# Side-chain requirements of a minibinder against TrbM

The chosen site on TrbM from *Brachymonas denitrificans* posed a problem of mixed chemistry. Its largely helical surface set aromatic and aliphatic side chains among amides and positive charges, so an 84-residue minibinder had to cover the nonpolar groups without stranding their polar neighbors. All structures and outcomes described here were computed rather than measured, with each edit judged from a model of the interface.

Target sequence: MSHYAIRTALAIASATFCLSQPASASTLFEGDVKLACEAILCLSSGSRPDECTPSLQRFFSIRHKKAWETIQARHDFLRQCPSANQDARMQSLVAAMANAAGSCQASRLNAMLAREKEVTVCEPRPNRGSWRWVHERNEEPACTTRTVRVVDNTLPYYCKAYYHHDYVAPGDLRPPRYVGEPEKGGRWQD

Starting binder sequence: MKDEKELENLFEQIERIIRLFKRAKTDGEAMEVFILAKPLINELLEAQYKFSKNKKFNKAYKKFKDAYDDFLEKNDDLFSPFFQ

Folding the sequences together gives this model.
């Protein structure tokens, strides 16, 4: 009698353990309300003093295997701050921070916006073996096609929503800048 | 107010983007759809403020979430640098 009850209790305890762990809040920690409010201020500012390290470290450490779960968990984290829920403009800013923050770094843009592009390079036909062919400039040039790696110089919408949001102070954020031209080895830099 | 119309517009956008996820064949097409989906992701996050207890919204949200995650997994080489 007691042997069966013990075995049954262990099996129930194992199932209860799985049921007692809510998935939606697994990345949240004690004190997260203060860190969320500080993260919003730090993410909306171009200045990131040492006081921002705990809140930004907490925010960027939120990572899940599924990309949507990371976005949702970061959004849920920021929403713990009462001011994140004040009005539609704050709600929009916080959504943009969760959706775009960290994915607008130059290294990620250079990887994501890279394309292979066929570039046709045409050279004037050399006038060898011909005497005065300089006036026959309508000869078809020799053209070759090469595949080059180019990085698009257009800032993605989700990066624009974050850096250009109405509540983000102008000049306080430093978005990545594009240096050079796409077909001449241009790329994003922080 | 016009909450039902807001939800209908949101559901139409969800279905449109899910179709684009399924149709994307090249890395270029996948990147275009990924970028096009970002405004809808913002709208979904914002809509949770109004509709987190709405059953039709939660069903559509889950449908989009599953489609988005499947899309990224199919294109893991292209998108994995953003989710490490």
């Amino acid at each position: 009698m007691s042997h069966y009850a013990i075995r049954t209790a262990l099996a129930i305890a194992s199932a209860t353990f799985c049921l007692s762990q809510p998935a939606s809040a697994s990345t949240l920690f004690e004190g997260d309300v203060k860190l969320a409010c500080e993260a919003i201020l730090c993410l909306s500012s171009g200045s990131r003093p040492d006081e921002c390290t705990p809140s930004l470290q907490r925010f960027f450490s939120i990572r899940h295997k599924k990309a949507w779960e990371t976005i949702q968990a970061r959004h849920d984290f920021l929403r713990q701050c009462p001011s994140a829920n004040q009005d539609a403009r704050m709600q929009s800013l916080v959504a943009a921070m969760a959706n775009a923050a960290g994915s607008c770094q130059a290294s990620r843009l250079n990887a994501m916006l890279a394309r292979e592009k066929e570039v046709t390079v045409c050279e004037p036909r050399p006038n060898r073996g011909s005497w005065r062919w300089v006036h026959e400039r309508n000869e078809e040039p020799a053209c070759t096609t090469r595949t080059v790696r180019v990085v698009d110089n257009t800032l993605p919408y989700y990066c624009k929503a974050y850096y250009h949001h109405d509540y983000v102070a102008p000049g306080d954020l430093r978005p990545p800048r594009y240096v050079g031209e796409p077909e001449k080895g241009g790329r994003w830099q922080d | 107010m016009k909450d039902e119309k807001e939800l209908e517009n949101l559901f139409e956008q969800i279905e449109r983007i899910i179709r684009l996820f399924k149709r994307a064949k090249t890395d270029g097409e996948a990147m275009e759809v990924f970028i096009l989906a970002k405004p809808l992701i913002n709208e979904l996050l914002e809509a949770q403020y109004k509709f987190s207890k709405n059953k039709k919204f939660n069903k559509a949200y889950k449908k989009f979430k599953d489609a988005y995650d499947d899309f990224l997994e199919k294109n893991d080489d292209l998108f994995s640098p953003f989710f490490q």

Each round edited the parent sequence, meaning the best binder up to that point, and was compared with it.

## The face around target Trp68 and its margins

Per the model, the first round's p.Glu73Leu and p.Phe83Asn probably lowered affinity greatly. Binder Glu73 had formed a salt bridge with target Lys66, and binder Phe83 had rested on target Ala67. Leucine could not pair with a charge and asparagine offered little nonpolar surface, so either might have been responsible. The variant could not be placed reliably on the target.

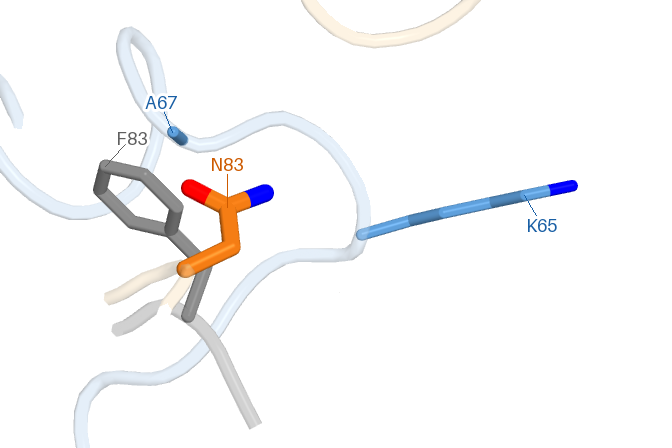
The p.Phe83Asn edit near target Lys65 and Ala67, with the old side chain gray, the new one orange and target residues blue, as in all close-ups. The close-ups each come from a single predicted structure, whose polar contacts are dashed; only those that persist from model to model count as bonds in the text.

With p.Leu45Thr, p.Pro81Asp and p.Phe82Met in round two, predicted binding trailed far behind that of the parent sequence. Binder Leu45 had lain against target Ile71, His75 and Ala95. In the binder's fourth helix, Pro81 had touched target Ala111 and made a backbone hydrogen bond to target Arg108, while Phe82 covered target Met112. Weaker nonpolar packing was a plausible cause, but no trustworthy arrangement emerged to confirm it.

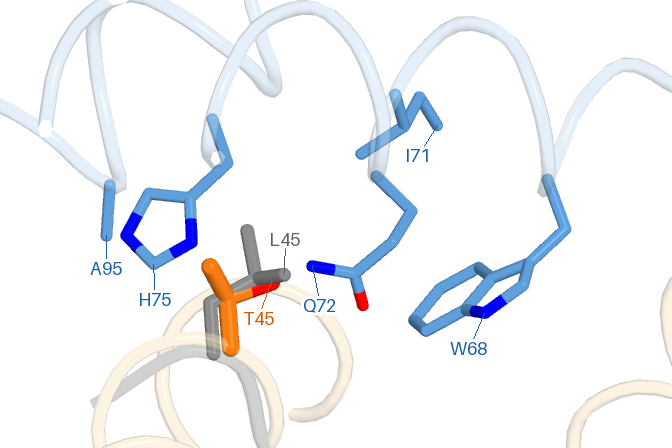
The p.Leu45Thr edit, overlaid on the earlier design's pose, near target Ile71, His75 and Ala95.

Carrying p.Ile41Leu, p.Asp69Phe and p.Phe82Met in round three, the binder was predicted to interact far more weakly. Binder Ile41 had sat against target Trp68 and Asn99, and binder Asp69 had touched target Lys66 and hydrogen-bonded to the backbone of target Trp68. A phenyl ring could not accept that bond, although the other edits might also have contributed. The binding geometry was left uncertain.

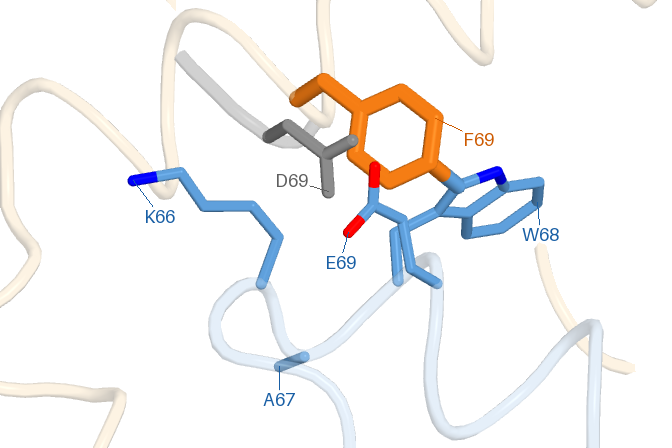
The p.Asp69Phe edit beside target Lys66, Ala67, Trp68 and Glu69.

In round four, the model indicated that p.Asn42Phe and p.Leu45Ala probably reduced affinity sharply. These edits in the binder's second helix removed the amide that had hydrogen-bonded to target Asn99 and most of the side chain that had reached target Ile71, His75 and Ala95. No dependable complex resulted, and the two effects could not be separated.

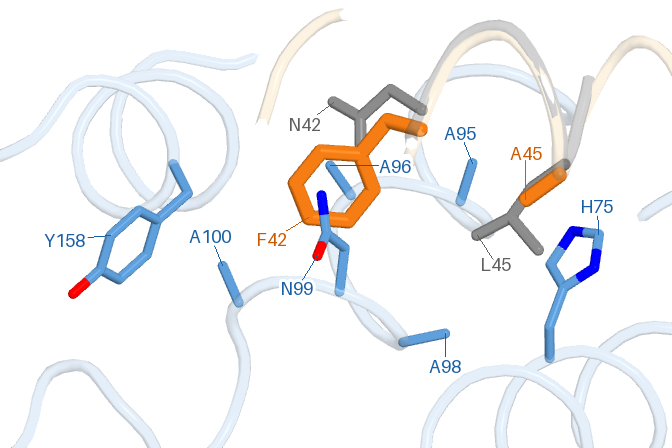
The p.Asn42Phe and p.Leu45Ala edits, overlaid on the earlier design's pose, near target His75, Ala95 and Asn99.

Modelled binding by round five's variant, with p.Gln48Leu, p.Phe64Tyr and p.Gln84Trp, fell far short of the parent sequence. Binder Gln48 had hydrogen-bonded to target Gln72, binder Phe64 had leaned on target Trp68, and the backbone of binder Gln84 had bonded to target Arg63. The lost amide, added hydroxyl and bulky terminal ring were all possible liabilities, and the model settled on no clear placement.

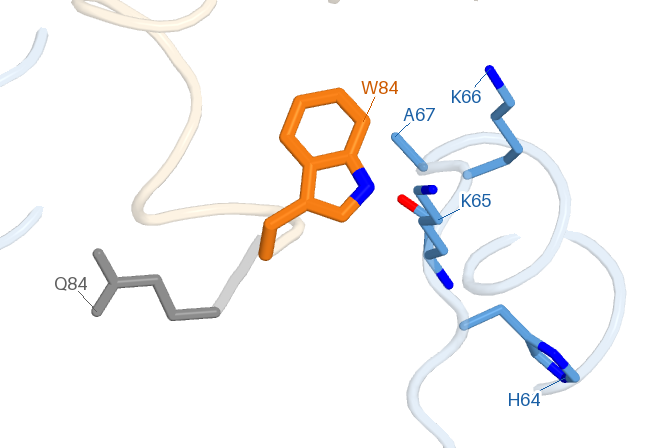
The p.Gln84Trp edit, overlaid on the earlier design's pose, beside target His64, Lys65, Lys66 and Ala67.

With p.Ile41Met alone in round six, the binder formed a much weaker predicted interaction and could not be positioned with confidence. Because methionine is also nonpolar, the result pointed to shape. The space beside target Trp68 and Asn99 seemed to suit a compact side chain branched at the β-carbon better than a long, flexible one. The starting design therefore remained the parent sequence.

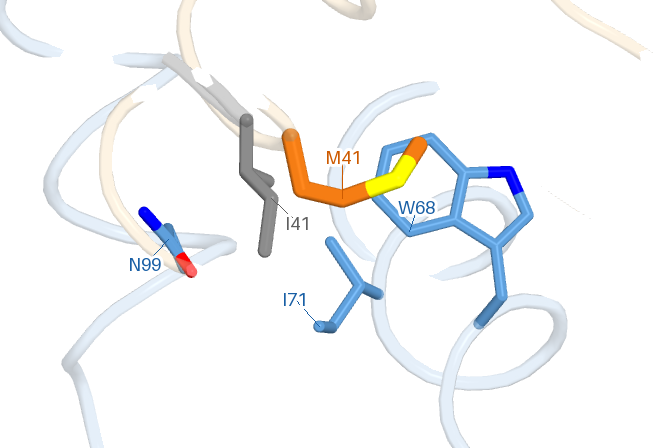
The p.Ile41Met edit, overlaid on the earlier design's pose, among target Trp68, Ile71 and Asn99.

## Charged positions on the binder's second and third helices

Per the model, p.Lys65Arg probably raised affinity in round seven, and it was carried forward. Binder Lys65 had lain on target Trp68 and formed a salt bridge with target Glu69; arginine kept only the tryptophan contact, which its flat guanidinium group may have suited better. Elsewhere, binder Glu46 left target Ser92 for a hydrogen bond to target His75 and a salt bridge with target Arg79. Binder Asn42 gained contact with target Ala95, while binder Tyr49 lost its packing on target Asn85 and Gln91. The benefit may thus have involved a wider resettling of the interface.

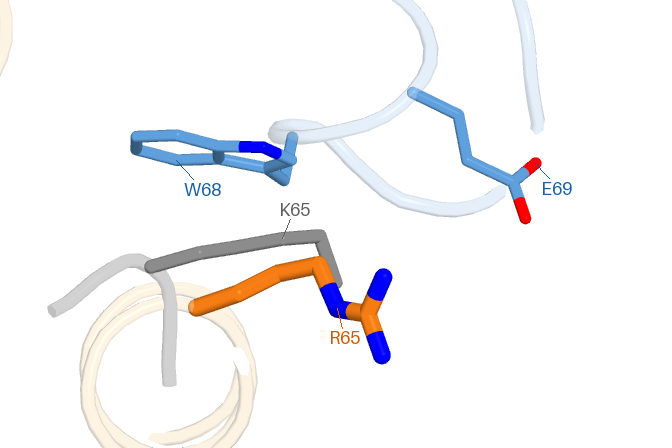
The p.Lys65Arg edit beside target Trp68 and Glu69.

Predicted binding by the p.Glu46Ser and p.Phe82Met variant of round eight trailed that of the parent sequence. Serine lost the glutamate's bonds to target His75 and Arg79 and only grazed target Gln91, Ser92 and Ala95. Methionine gave up the ring's packing on target Ala111 and Met112 and merely brushed target Arg108. Either loss could have accounted for the decline.

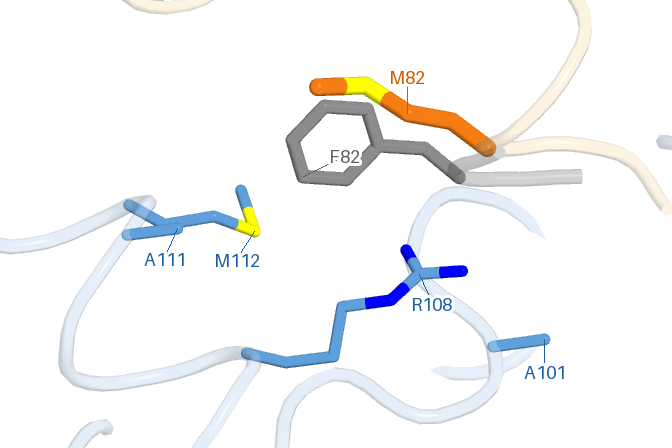
The p.Phe82Met edit near target Arg108, Ala111 and Met112.

Carrying p.Asp69Glu and p.Phe82Trp in round nine, the binder made a weaker modelled interaction. Binder Glu69 preserved the aspartate's contacts, including hydrogen bonds to the backbone of target Ala67 and Trp68. Binder Trp82, however, lost target Ala111 and scarcely reached target Met112, and binder Glu46 lost its bonds to target His75 and Arg79. A poor fit of the larger ring was plausible, though neither edit was isolated.

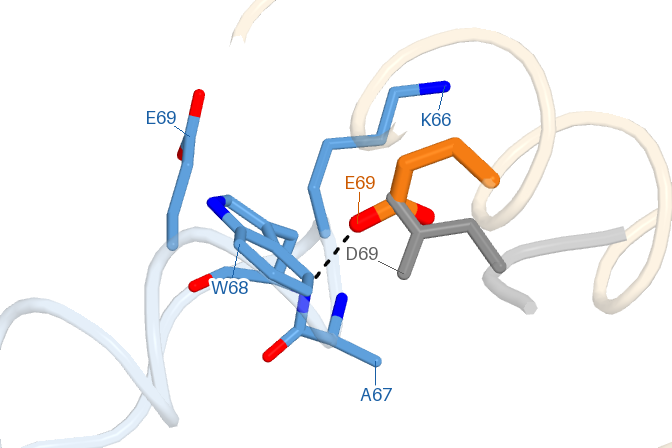
The p.Asp69Glu edit beside target Lys66, Ala67, Trp68 and Glu69.

## The surface from target Asn99 to Tyr158

The model suggested that round ten's p.Ile35Gln and p.Pro39Asn probably increased affinity, and both entered the parent sequence. Binder Ile35 had rested on target Met112, whereas glutamine only skimmed target Leu113, Pro156 and Tyr158. Binder Pro39 had lacked a persistent contact in the parent sequence, but asparagine lay against target Tyr157 and hydrogen-bonded to the backbone of target Tyr158. Binder Lys38 also gained packing on that tyrosine. Removing a proline may have eased the helix as well, but the credit belonged to the pair.

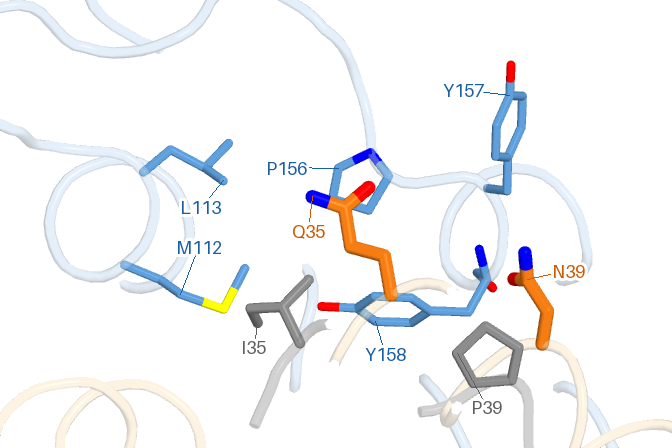
The p.Ile35Gln and p.Pro39Asn edits near target Met112, Leu113, Pro156, Tyr157 and Tyr158.

With p.Phe34Ala, p.Lys38Asn and p.Gln84Leu in round eleven, computed binding lagged far behind that of the parent sequence. Alanine lost the phenylalanine's hold on target Met112. Binder Lys38 had hydrogen-bonded to both the side chain and backbone of target Asn99 and lain along target Tyr158, yet the shorter asparagine hardly reached Asn99. Binder Leu84 also lost the glutamine's backbone bond to target Arg108. Reduced reach at binder positions 34 and 38 was a likely, unproven explanation.

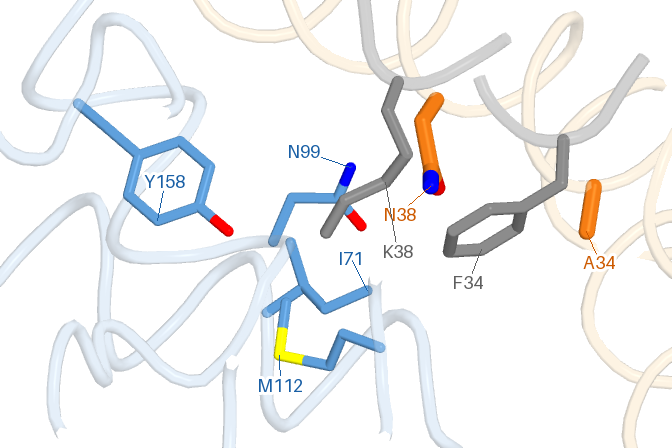
The p.Lys38Asn and p.Phe34Ala edits near target Asn99, Met112 and Tyr158.

Carrying p.Ile41Thr in round twelve, the binder formed a predicted interaction that about matched that of the parent sequence, which was retained. Threonine kept contact with target Trp68 and Asn99 but lost target Ile71, which binder Leu45 picked up. Threonine shares isoleucine's β-branching and methionine does not, supporting the inference that shape mattered more here than hydrophobicity.

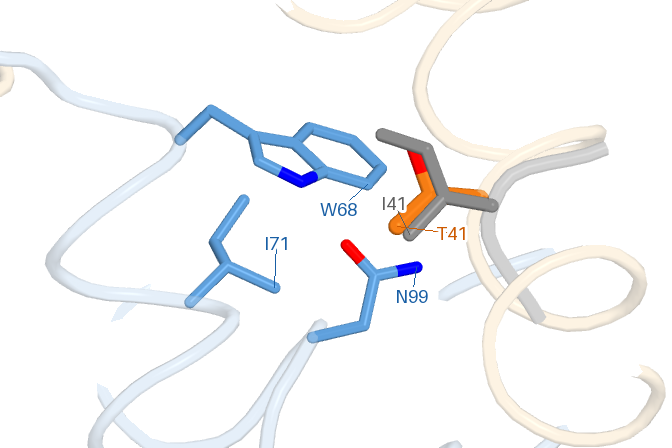
The p.Ile41Thr edit among target Trp68, Ile71 and Asn99.

Per the model, p.Phe34Tyr, p.Asn39Phe and p.Tyr61Ala probably left affinity about unchanged in round thirteen, and the variant was set aside. Binder Tyr34 still covered target Met112, and binder Phe39 kept target Tyr157 without the backbone bond to target Tyr158. Alanine abandoned the hydrogen bonds from binder Tyr61 to target Trp68 and Gln72, while binder Leu44 came to rest on the tryptophan. Those bonds appeared dispensable, unless other changes masked their loss.

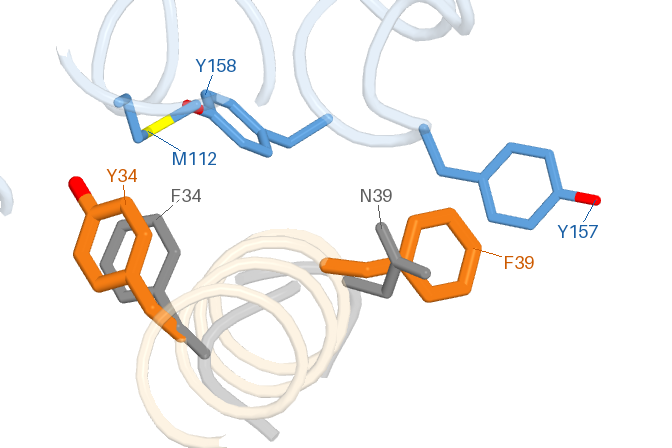
The p.Phe34Tyr and p.Asn39Phe edits near target Met112, Tyr157 and Tyr158.

## Positions around target Met112 and the interface rim

Predicted binding by round fourteen's variant, with p.Glu32Asp, p.Phe34Tyr and p.Glu73Asp, surpassed that of the parent sequence, and all three edits were kept. Binder Glu32 had lacked a stable partner, whereas aspartate formed a salt bridge with target Arg115, which also bonded to the backbone of binder Gly28. Binder Tyr34 stayed on target Met112, now joined by binder Gln35, and binder Asp73 preserved the salt bridge with target Lys66. Engaging Arg115 may have helped, although no edit was tested alone.

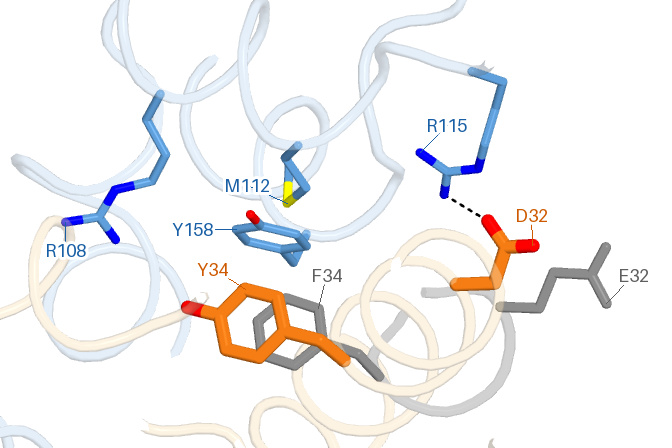
The p.Phe34Tyr and p.Glu32Asp edits near target Arg108, Met112, Arg115 and Tyr158.

With p.Glu46Asn, p.Tyr61Lys and p.Phe82Met in round fifteen, the modelled interaction roughly equalled that of the parent sequence, and the edits were not adopted. Binder Glu46 had by then only touched target Ser92, and asparagine added a hydrogen bond to its backbone. Binder Lys61 lay on target Trp68 without the tyrosine's hydrogen bonds, and binder Gln48 lost its bond to target Gln72. Binder Met82 lost a backbone bond to target Arg108 but packed against target Arg108, Ala111 and Met112, so methionine appeared acceptable in this context.

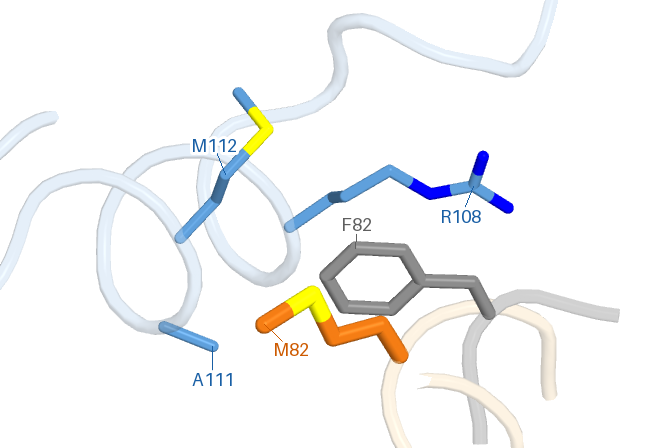
The p.Phe82Met edit against target Arg108, Ala111 and Met112.

In round sixteen, the model indicated that the reversions p.Asp32Glu and p.Gln35Ile probably made little difference to affinity, and the parent sequence stood. Glutamate kept the salt bridge with target Arg115, and isoleucine rested on target Met112 as glutamine had. The earlier gains therefore seemed not to depend specifically on binder Asp32 or Gln35.

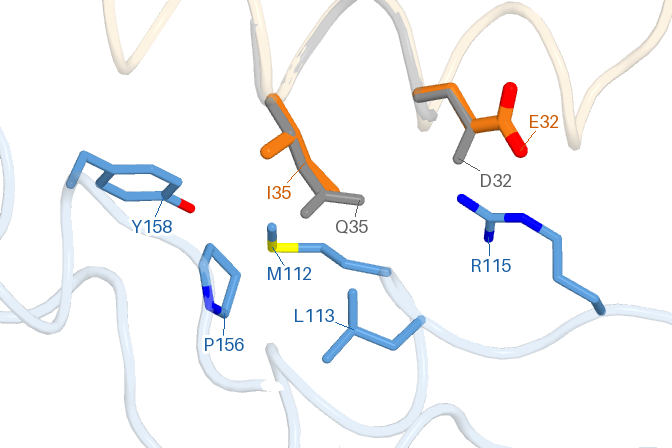
The p.Gln35Ile and p.Asp32Glu edits near target Met112, Leu113, Arg115 and Tyr158.

## The interface as a whole

The best design was that of round fourteen, which carried p.Glu32Asp, p.Phe34Tyr, p.Ile35Gln, p.Pro39Asn, p.Lys65Arg and p.Glu73Asp. Its interface was modelled with confidence, and its predicted binding was far better than that of the starting design.

Final binder sequence: MKDEKELENLFEQIERIIRLFKRAKTDGEAMDVYQLAKNLINELLEAQYKFSKNKKFNKAYKKFRDAYDDFLDKNDDLFSPFFQ

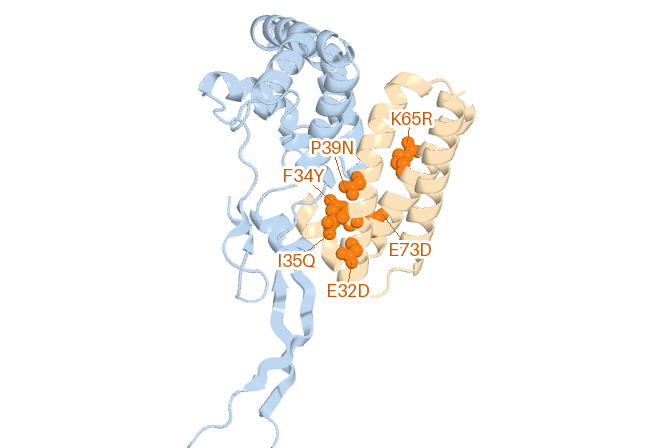
The whole final complex, with the target pale blue, the binder pale orange and side chains that differ from the start shown as orange spheres.

The predictions favored a binder that surrounded target Trp68, using a compact, β-branched residue at binder position 41, aromatic rings at 64 and 68, and arginine rather than lysine at 65. Target Met112 was covered by phenylalanine or tyrosine at binder position 34 and by phenylalanine, or in one context methionine, at 82. The favored designs also kept binder Lys38 and Asn42 bonded to target Asn99, and binder Leu45 against target His75 and Ala95.

At the rim, the predictions favored acidic side chains at binder positions 32 and 73, facing target Arg115 and Lys66, and aspartate at 69 against the backbone of target Trp68. Asparagine or phenylalanine at binder position 39 could meet target Tyr157, while positions 35, 46 and 61 allowed some variation. The clearest choice to avoid was methionine at binder position 41. Shortening binder residues 34, 38 or 45, placing large rings at 42 or 69 or tryptophan at 82, and removing the charge at 73 were also disfavored, though each was seen only alongside other edits.